# Mutating a nanobody against a helix-turn-helix regulator from Eubacteriales

The nanobody covered a mostly helical patch on its target, a helix-turn-helix transcriptional regulator from Eubacteriales. Aliphatic side chains made up much of this surface, accompanied by a lysine, an arginine and a short acidic loop. The structures and effects described here all came from computational prediction rather than measurement, and real binding may differ.

Target sequence: MNVTYKKLWKLLIDKQITAADIRRATELSSCTMSKLRHDEPVSITVLLKVAAVLDCDISDMCEFEKSSVDR

Starting nanobody sequence: QVQLVESGGGLVQAGGSLRLSCAASGRGFSIKLIGWFRQAPGKERDIVAAILVRRGRTYYADSVKGRFTISRDNAKNTVYLQMNSLKPEDTAVYYCNAFAYDIRTGLGFESWGQGTQVTVSS

Predicted structure:
Amino acid sequence: MNVTYKKLWKLLIDKQITAADIRRATELSSCTMSKLRHDEPVSITVLLKVAAVLDCDISDMCEFEKSSVDR
Amino acid sequence: QVQLVESGGGLVQAGGSLRLSCAASGRGFSIKLIGWFRQAPGKERDIVAAILVRRGRTYYADSVKGRFTISRDNAKNTVYLQMNSLKPEDTAVYYCNAFAYDIRTGLGFESWGQGTQVTVSS
């Protein structure tokens, strides 16, 4: 099962918040921001910090893609 | 800066209970996320439980779900961790952690307590 942060990026657009704004507010590294941009796993602590800044729940920022049908 | 002071740790028999407290003090910040981490010898510091302050949403690690309860005092800036049905595997230093932002600048920062030892004997 893979994670996607598509919901996060749509939420930022809707709130007119940039990735740079999130990085400043959370103090996340450029490495961590790259993982979010490329749908790579990050720690739950990272997700909680971003949720706190955006005033949302983790489920509003990510979802798990279903396993491939032919796996 | 926010100062975090933990209390309530100690030695307890397996199956027992402890209640940890974390008091936050300071001015000029808004705490957005507060909770508990723990670190056993030779392991990384792992999240145990947390509260997203504005929404009141709680998170628990799978290993403690159903046994630990995080709560926050209505007077704000104090968080508790009620630890029931303790196991030797829960032995660790427990750290209070807060993620906050400076009200004037909006910059985020983390603060950690000094930690409190919890030892669960079999």

Residues are numbered sequentially along each chain, not by an antibody scheme. In the starting model, nanobody residues L33, L52 and Y59 gathered around target L48, while framework residues F37 and I47 met target T45 and I44, respectively. The CDR2 arginines R54, R55 and R57 faced the target loop containing D55 and D57. From CDR3, F99 lay against target A25, T26, K49 and V53, L107 met target R24, and E110 paired with target K49.

Each mutant carried one mutation in the nanobody and was compared with the reference, meaning the best design up to that point. The starting design was the first reference.

(1) The E110D mutant was predicted to bind about as tightly as the reference and was not kept. Glutamate had both rested against target K49 and formed a salt bridge with it. The shorter aspartate preserved only the salt bridge, and nanobody I47 lost contact with target I44. The extra methylene of glutamate apparently contributed little.

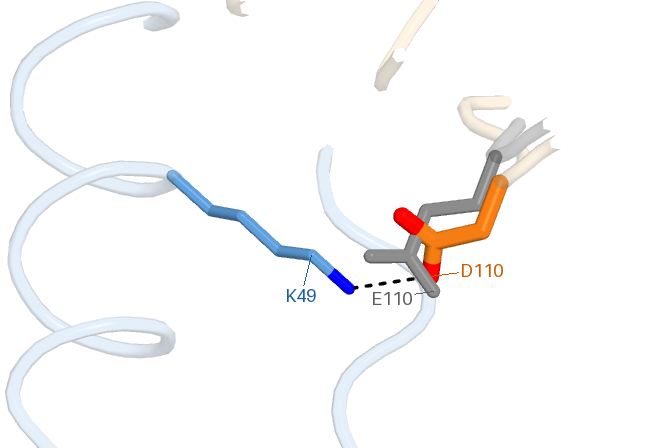
The E110D mutation beside target K49, with the old side chain in gray, the new one in orange and the target in blue. In every panel, a dashed line is a polar contact in that particular model; some don't hold up in repeat predictions, and the text doesn't count them.

(2) L33I weakened predicted binding. In CDR1, leucine had nestled against target L48 and K49, but the isoleucine mutant could not be placed reliably on the target. Since the two residues are isomers, the result suggested that this site was sensitive to where the side chain branched.

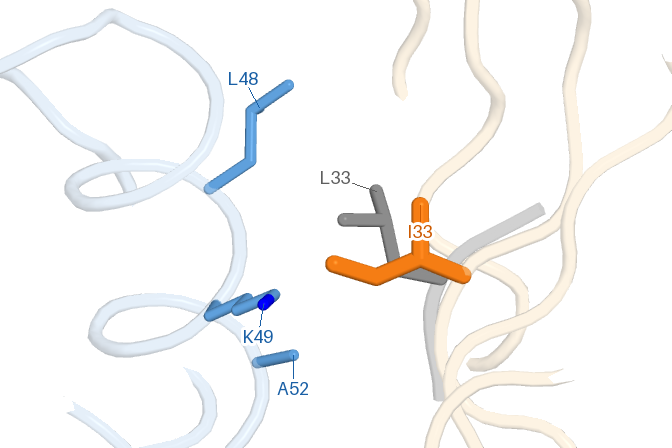
The L33I mutation with target L48, K49 and A52.

(3) With L52K, the nanobody was predicted to bind far more weakly. This CDR2 leucine had covered target L48, A51 and A52, and no dependable arrangement emerged for lysine. A plausible cause was the cost of burying a charge against these nonpolar residues, even with the acidic loop nearby.

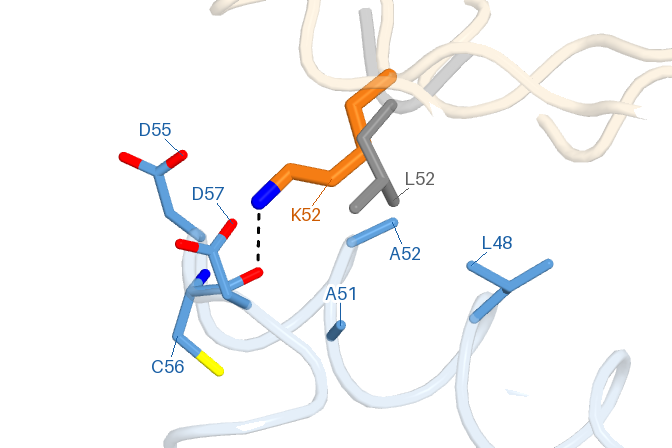
The L52K mutation with target L48, A51, A52 and the D55–D57 loop.

(4) The L33N mutant was expected to bind more weakly than the reference. Its position on the target was uncertain, so no new contacts could be assigned. Asparagine is close to leucine in shape, but its polar amide was probably a poor partner for target L48 and the hydrocarbon stem of K49.

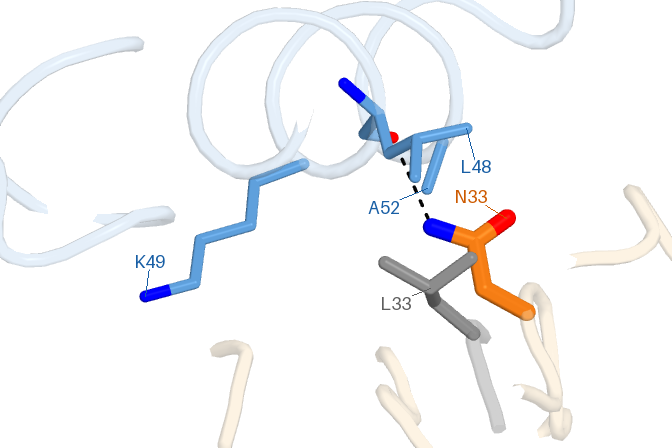
The L33N mutation with target L48, K49 and A52.

(5) L52Q left predicted binding essentially unchanged, and the reference stood. Glutamine gave up leucine's contact with target L48 but stayed against A52 and hydrogen-bonded to the backbone of A51 and C56. Elsewhere, nanobody R55 settled against target D55, and nanobody I47 parted from target I44. A neutral polar group thus seemed acceptable here when hydrogen bonds compensated for lost packing.

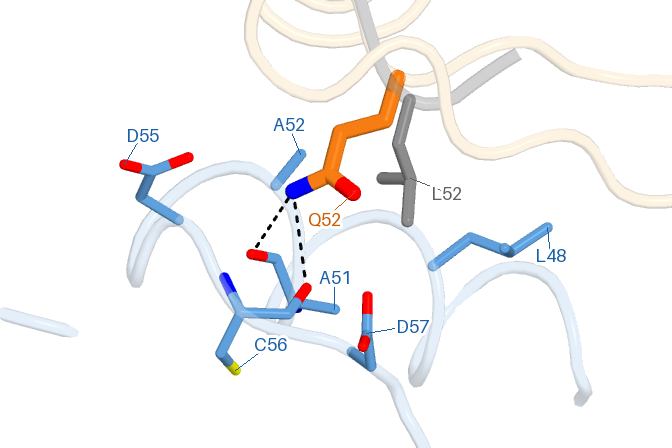
The L52Q mutation with target L48, A51, A52 and the D55–D57 loop.

(6) For L107F, the prediction showed no appreciable change, so leucine was retained. Phenylalanine leaned on target R24 just as leucine had, while nanobody L52 lost its contact with target L48. The larger ring found no additional partner from this CDR3 position.

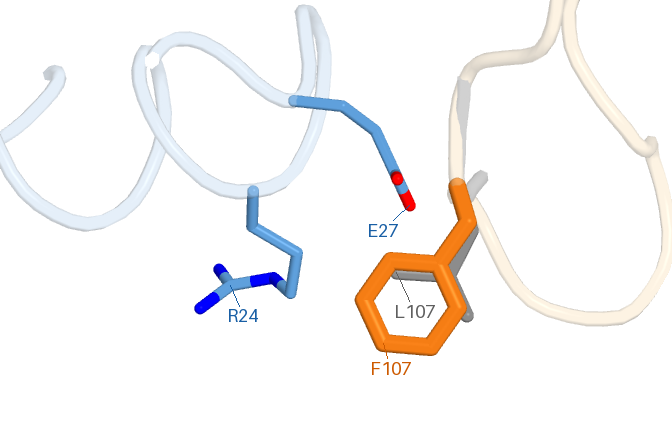
The L107F mutation with target R24 and E27.

(7) The R57F mutant was predicted to bind about as well as the reference and was set aside. Arginine's salt bridge to target D57 gave way to contacts between the phenyl ring and target L48 and I58. The position could reach either acidic or nonpolar surface, and the exchange appeared roughly even.

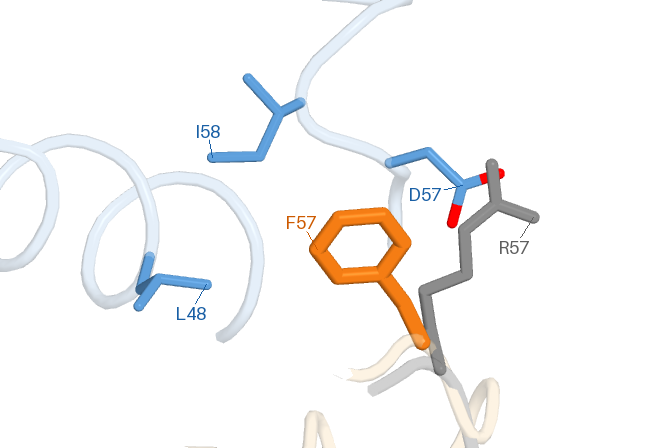
The R57F mutation with target L48, D57 and I58.

(8) L107Q made little difference to predicted binding and was not adopted. Where leucine had rested against target R24, glutamine formed a hydrogen bond to that residue's backbone. The contact of nanobody I47 with target I44 disappeared, as did the salt bridge from nanobody R55 to target D57. Either these changes were minor or they offset one another.

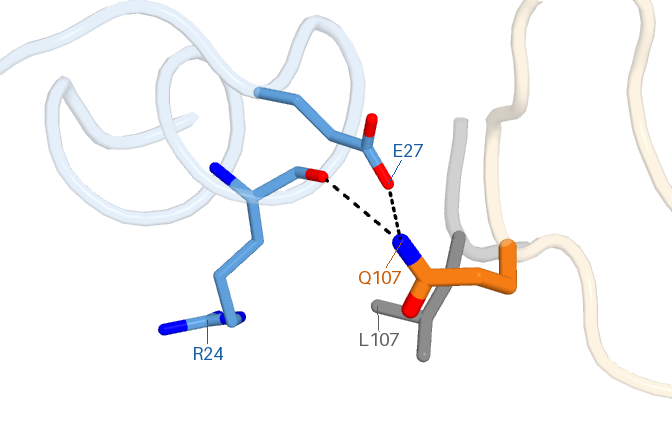
The L107Q mutation with target R24 and E27.

(9) Much weaker binding was predicted for L33K. No trustworthy complex was obtained to show what replaced leucine's contacts with target L48 and K49. Lysine would have brought a positive charge to a nonpolar contact beside the target's own lysine, so both desolvation and repulsion may have contributed.

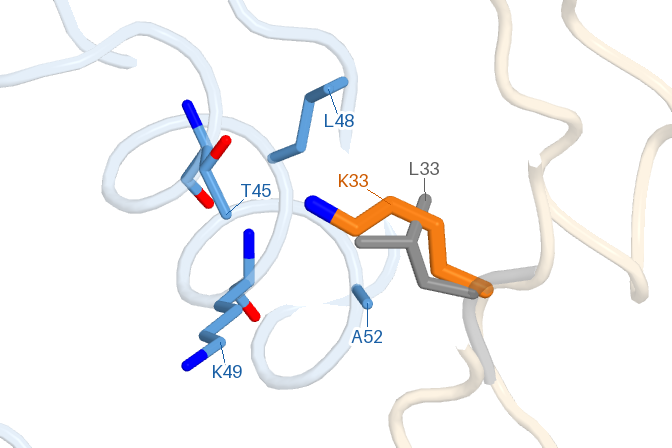
The L33K mutant laid onto the reference's pose, with target T45, L48, K49 and A52.

(10) The Y59D mutant was predicted to bind far more weakly. The CDR2 tyrosine had spanned target I44 and L48, whereas the aspartate mutant had no well-defined placement. A short, charged side chain presumably could not replace a broad aromatic ring over these hydrophobic residues.

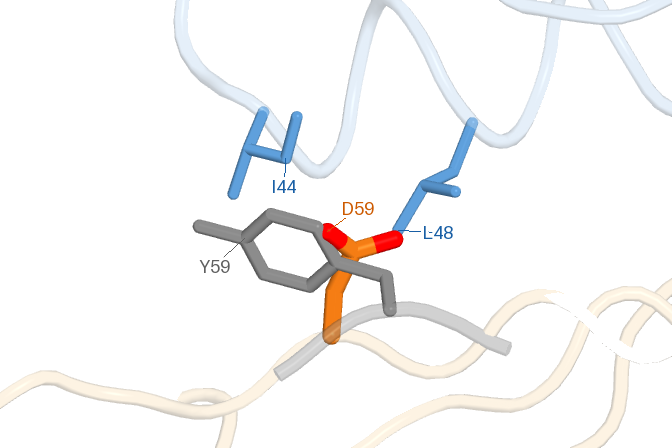
The Y59D mutation with target I44 and L48.

(11) With R57K, computed binding stayed about level, and the reference was unchanged. Arginine had formed a salt bridge with target D57, which lysine only grazed, and nanobody I47 again lost target I44. Together with R57F, this suggested that the salt bridge from position 57 was dispensable.

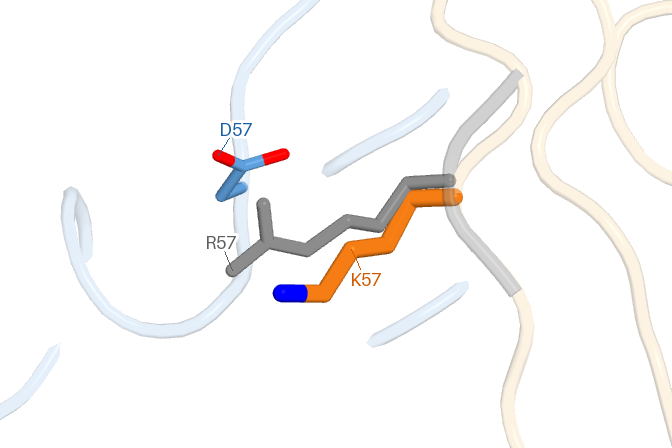
The R57K mutation with target D57.

(12) L52Y gave a nanobody that was expected to bind more weakly. The model could not settle how tyrosine would sit in place of leucine over target L48, A51 and A52. Because glutamine had been tolerated, polarity alone was an unlikely cause, and the rigid ring may have been too bulky.

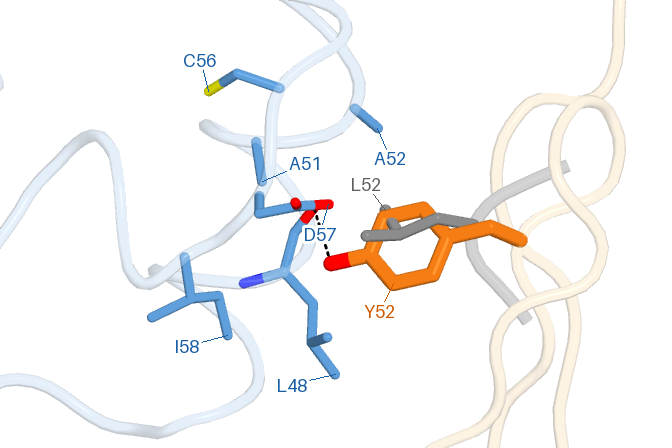
The L52Y mutation with target L48, A51, A52, C56, D57 and I58.

(13) The F109S mutant was predicted to bind more tightly and became the reference. Neither phenylalanine nor serine at this CDR3 position made a persistent contact with the target. Elsewhere, nanobody R55 lost its salt bridge to target D57, and nanobody F99 lost contact with target T26. The contacts did not explain the gain, although an indirect effect on the conformation of CDR3 was possible.

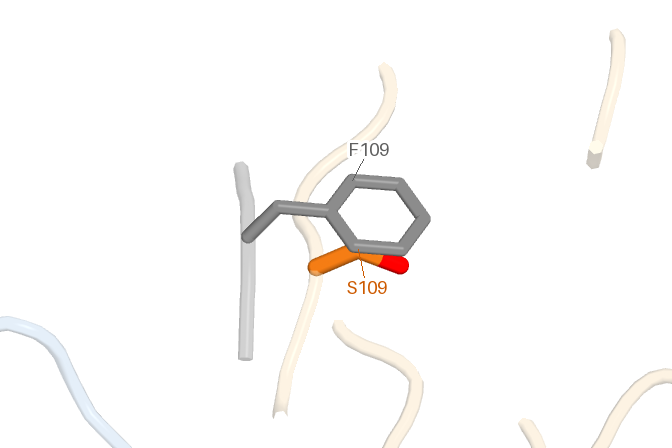
The F109S mutation, with no target residue near enough to be drawn.

(14) Adding G106S to the F109S reference weakened predicted binding. Glycine had lightly brushed target R24 and A25, and serine brushed only A25, while nanobody F99 regained target T26. These small shifts offered no clear explanation. Glycine permits backbone angles that other residues disfavor, and CDR3 may have depended on that freedom.

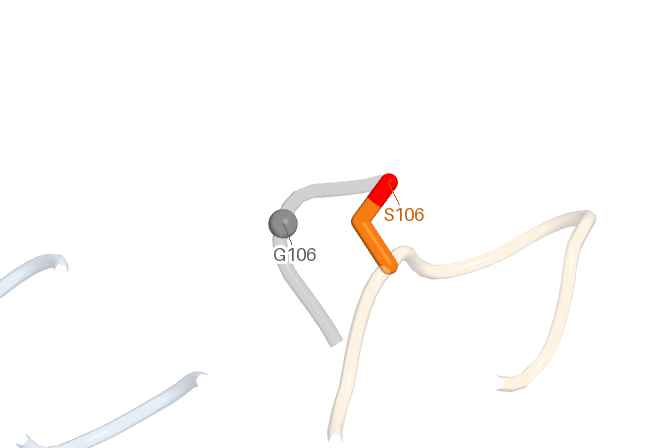
The G106S mutation, with no target residue near enough to be drawn.

(15) The L107N mutant was predicted to bind more weakly than the F109S reference. In that reference, leucine only skimmed target R24 and A25, and asparagine made fuller contact with R24. Meanwhile, nanobody F99 gained target T26 but lost target A52. The short polar side chain may have shifted the loop unfavorably, though comparison with the tolerated glutamine was imperfect because that mutant lacked F109S.

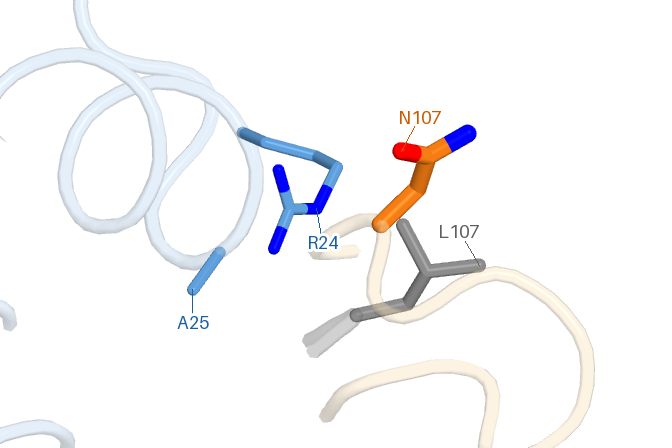
The L107N mutation with target R24 and A25.

(16) L33M caused a large drop in predicted binding. Leucine still lay against target L48 and K49 in the reference, but the methionine mutant could not be positioned with any certainty. As with isoleucine, hydrophobic character was not sufficient. The substitutions tried here collectively pointed to a preference for leucine's particular shape as well as its nonpolar surface.

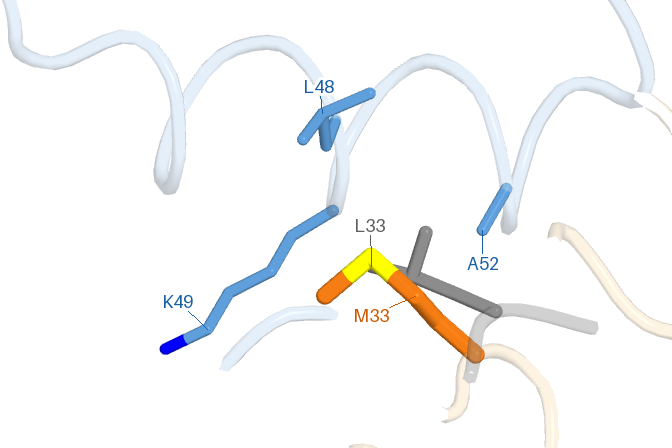
The L33M mutation with target L48, K49 and A52.

(17) With F29S, the nanobody was predicted to bind more tightly, and this mutation joined F109S in the reference. Position 29, in CDR1, had no lasting contact with the target before or after. The contact gained lay in another loop, where nanobody L107 closed against target R24. Removing the ring may have let the loops settle differently, but the contacts did not establish a mechanism.

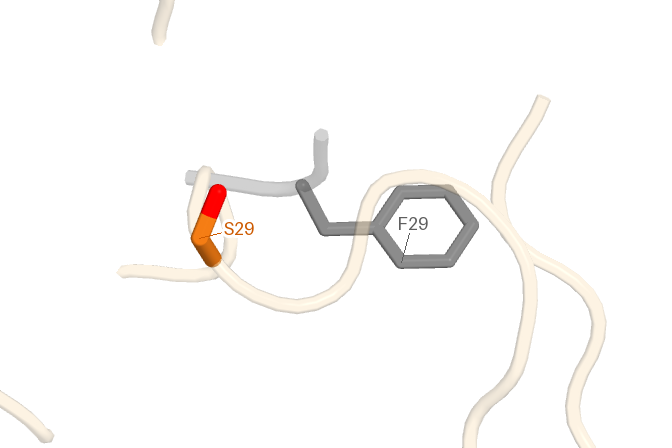
The F29S mutation, with no target residue near enough to be drawn.

(18) G108V was predicted to weaken binding greatly and was discarded. The backbone of this CDR3 glycine had hydrogen-bonded to the backbone of target A25. Valine pressed against A25 without that bond, and nanobody L107 lost its hold on target R24. The branched side chain probably prevented the close approach or loop geometry that the hydrogen bond required.

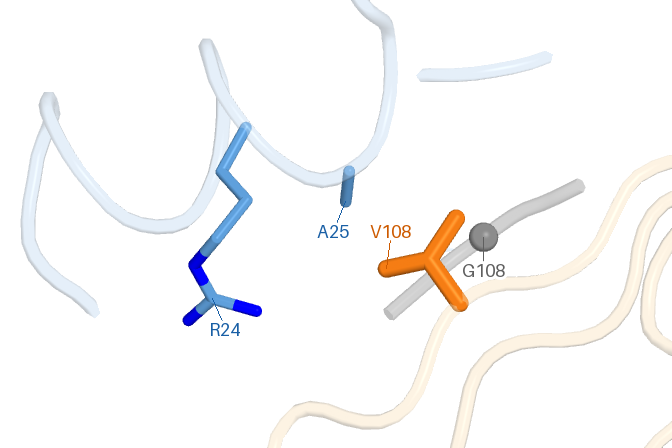
The G108V mutation with target R24 and A25.

The best design overall carried F29S and F109S. It was predicted to bind far more tightly than the starting nanobody, and its interface was modelled with moderate confidence.

Final nanobody sequence: QVQLVESGGGLVQAGGSLRLSCAASGRGSSIKLIGWFRQAPGKERDIVAAILVRRGRTYYADSVKGRFTISRDNAKNTVYLQMNSLKPEDTAVYYCNAFAYDIRTGLGSESWGQGTQVTVSS

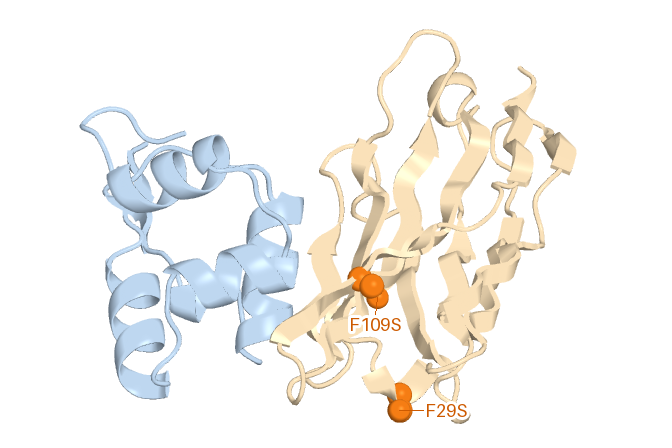
The whole final complex, with the target in pale blue, the nanobody in pale orange and the side chains changed by F29S and F109S as orange spheres.

Taken together, the predictions favored well-fitted hydrophobic cover for the target helix bearing L48, K49, A51, A52 and V53. The nanobody supplied it with leucine at position 33, leucine at 52 (where glutamine was comparable) and tyrosine at 59, which in the final model also hydrogen-bonded to the backbone of target I58. Nanobody K32, F99 and Y101 extended this cover, and I47 met target I44, although none of these was tested by mutation.

Around that center, the favored design offered complementary charges: nanobody R54 and R55 for target D55, nanobody R57 for target D57, and nanobody E110 for target K49. Position 110 also accepted aspartate, and position 57 accepted lysine or phenylalanine. Near target R24 and A25, the predictions preferred glycine at nanobody positions 106 and 108, the latter making a backbone hydrogen bond, and tolerated leucine, phenylalanine or glutamine at 107.

The changes to avoid, by these predictions, were replacing nanobody L33, placing lysine or tyrosine at 52, aspartate at 59 or asparagine at 107, and adding side chains to those glycines. The predictions favored leaving the central contact residues intact and using serine instead of phenylalanine at positions 29 and 109, outside the direct interface.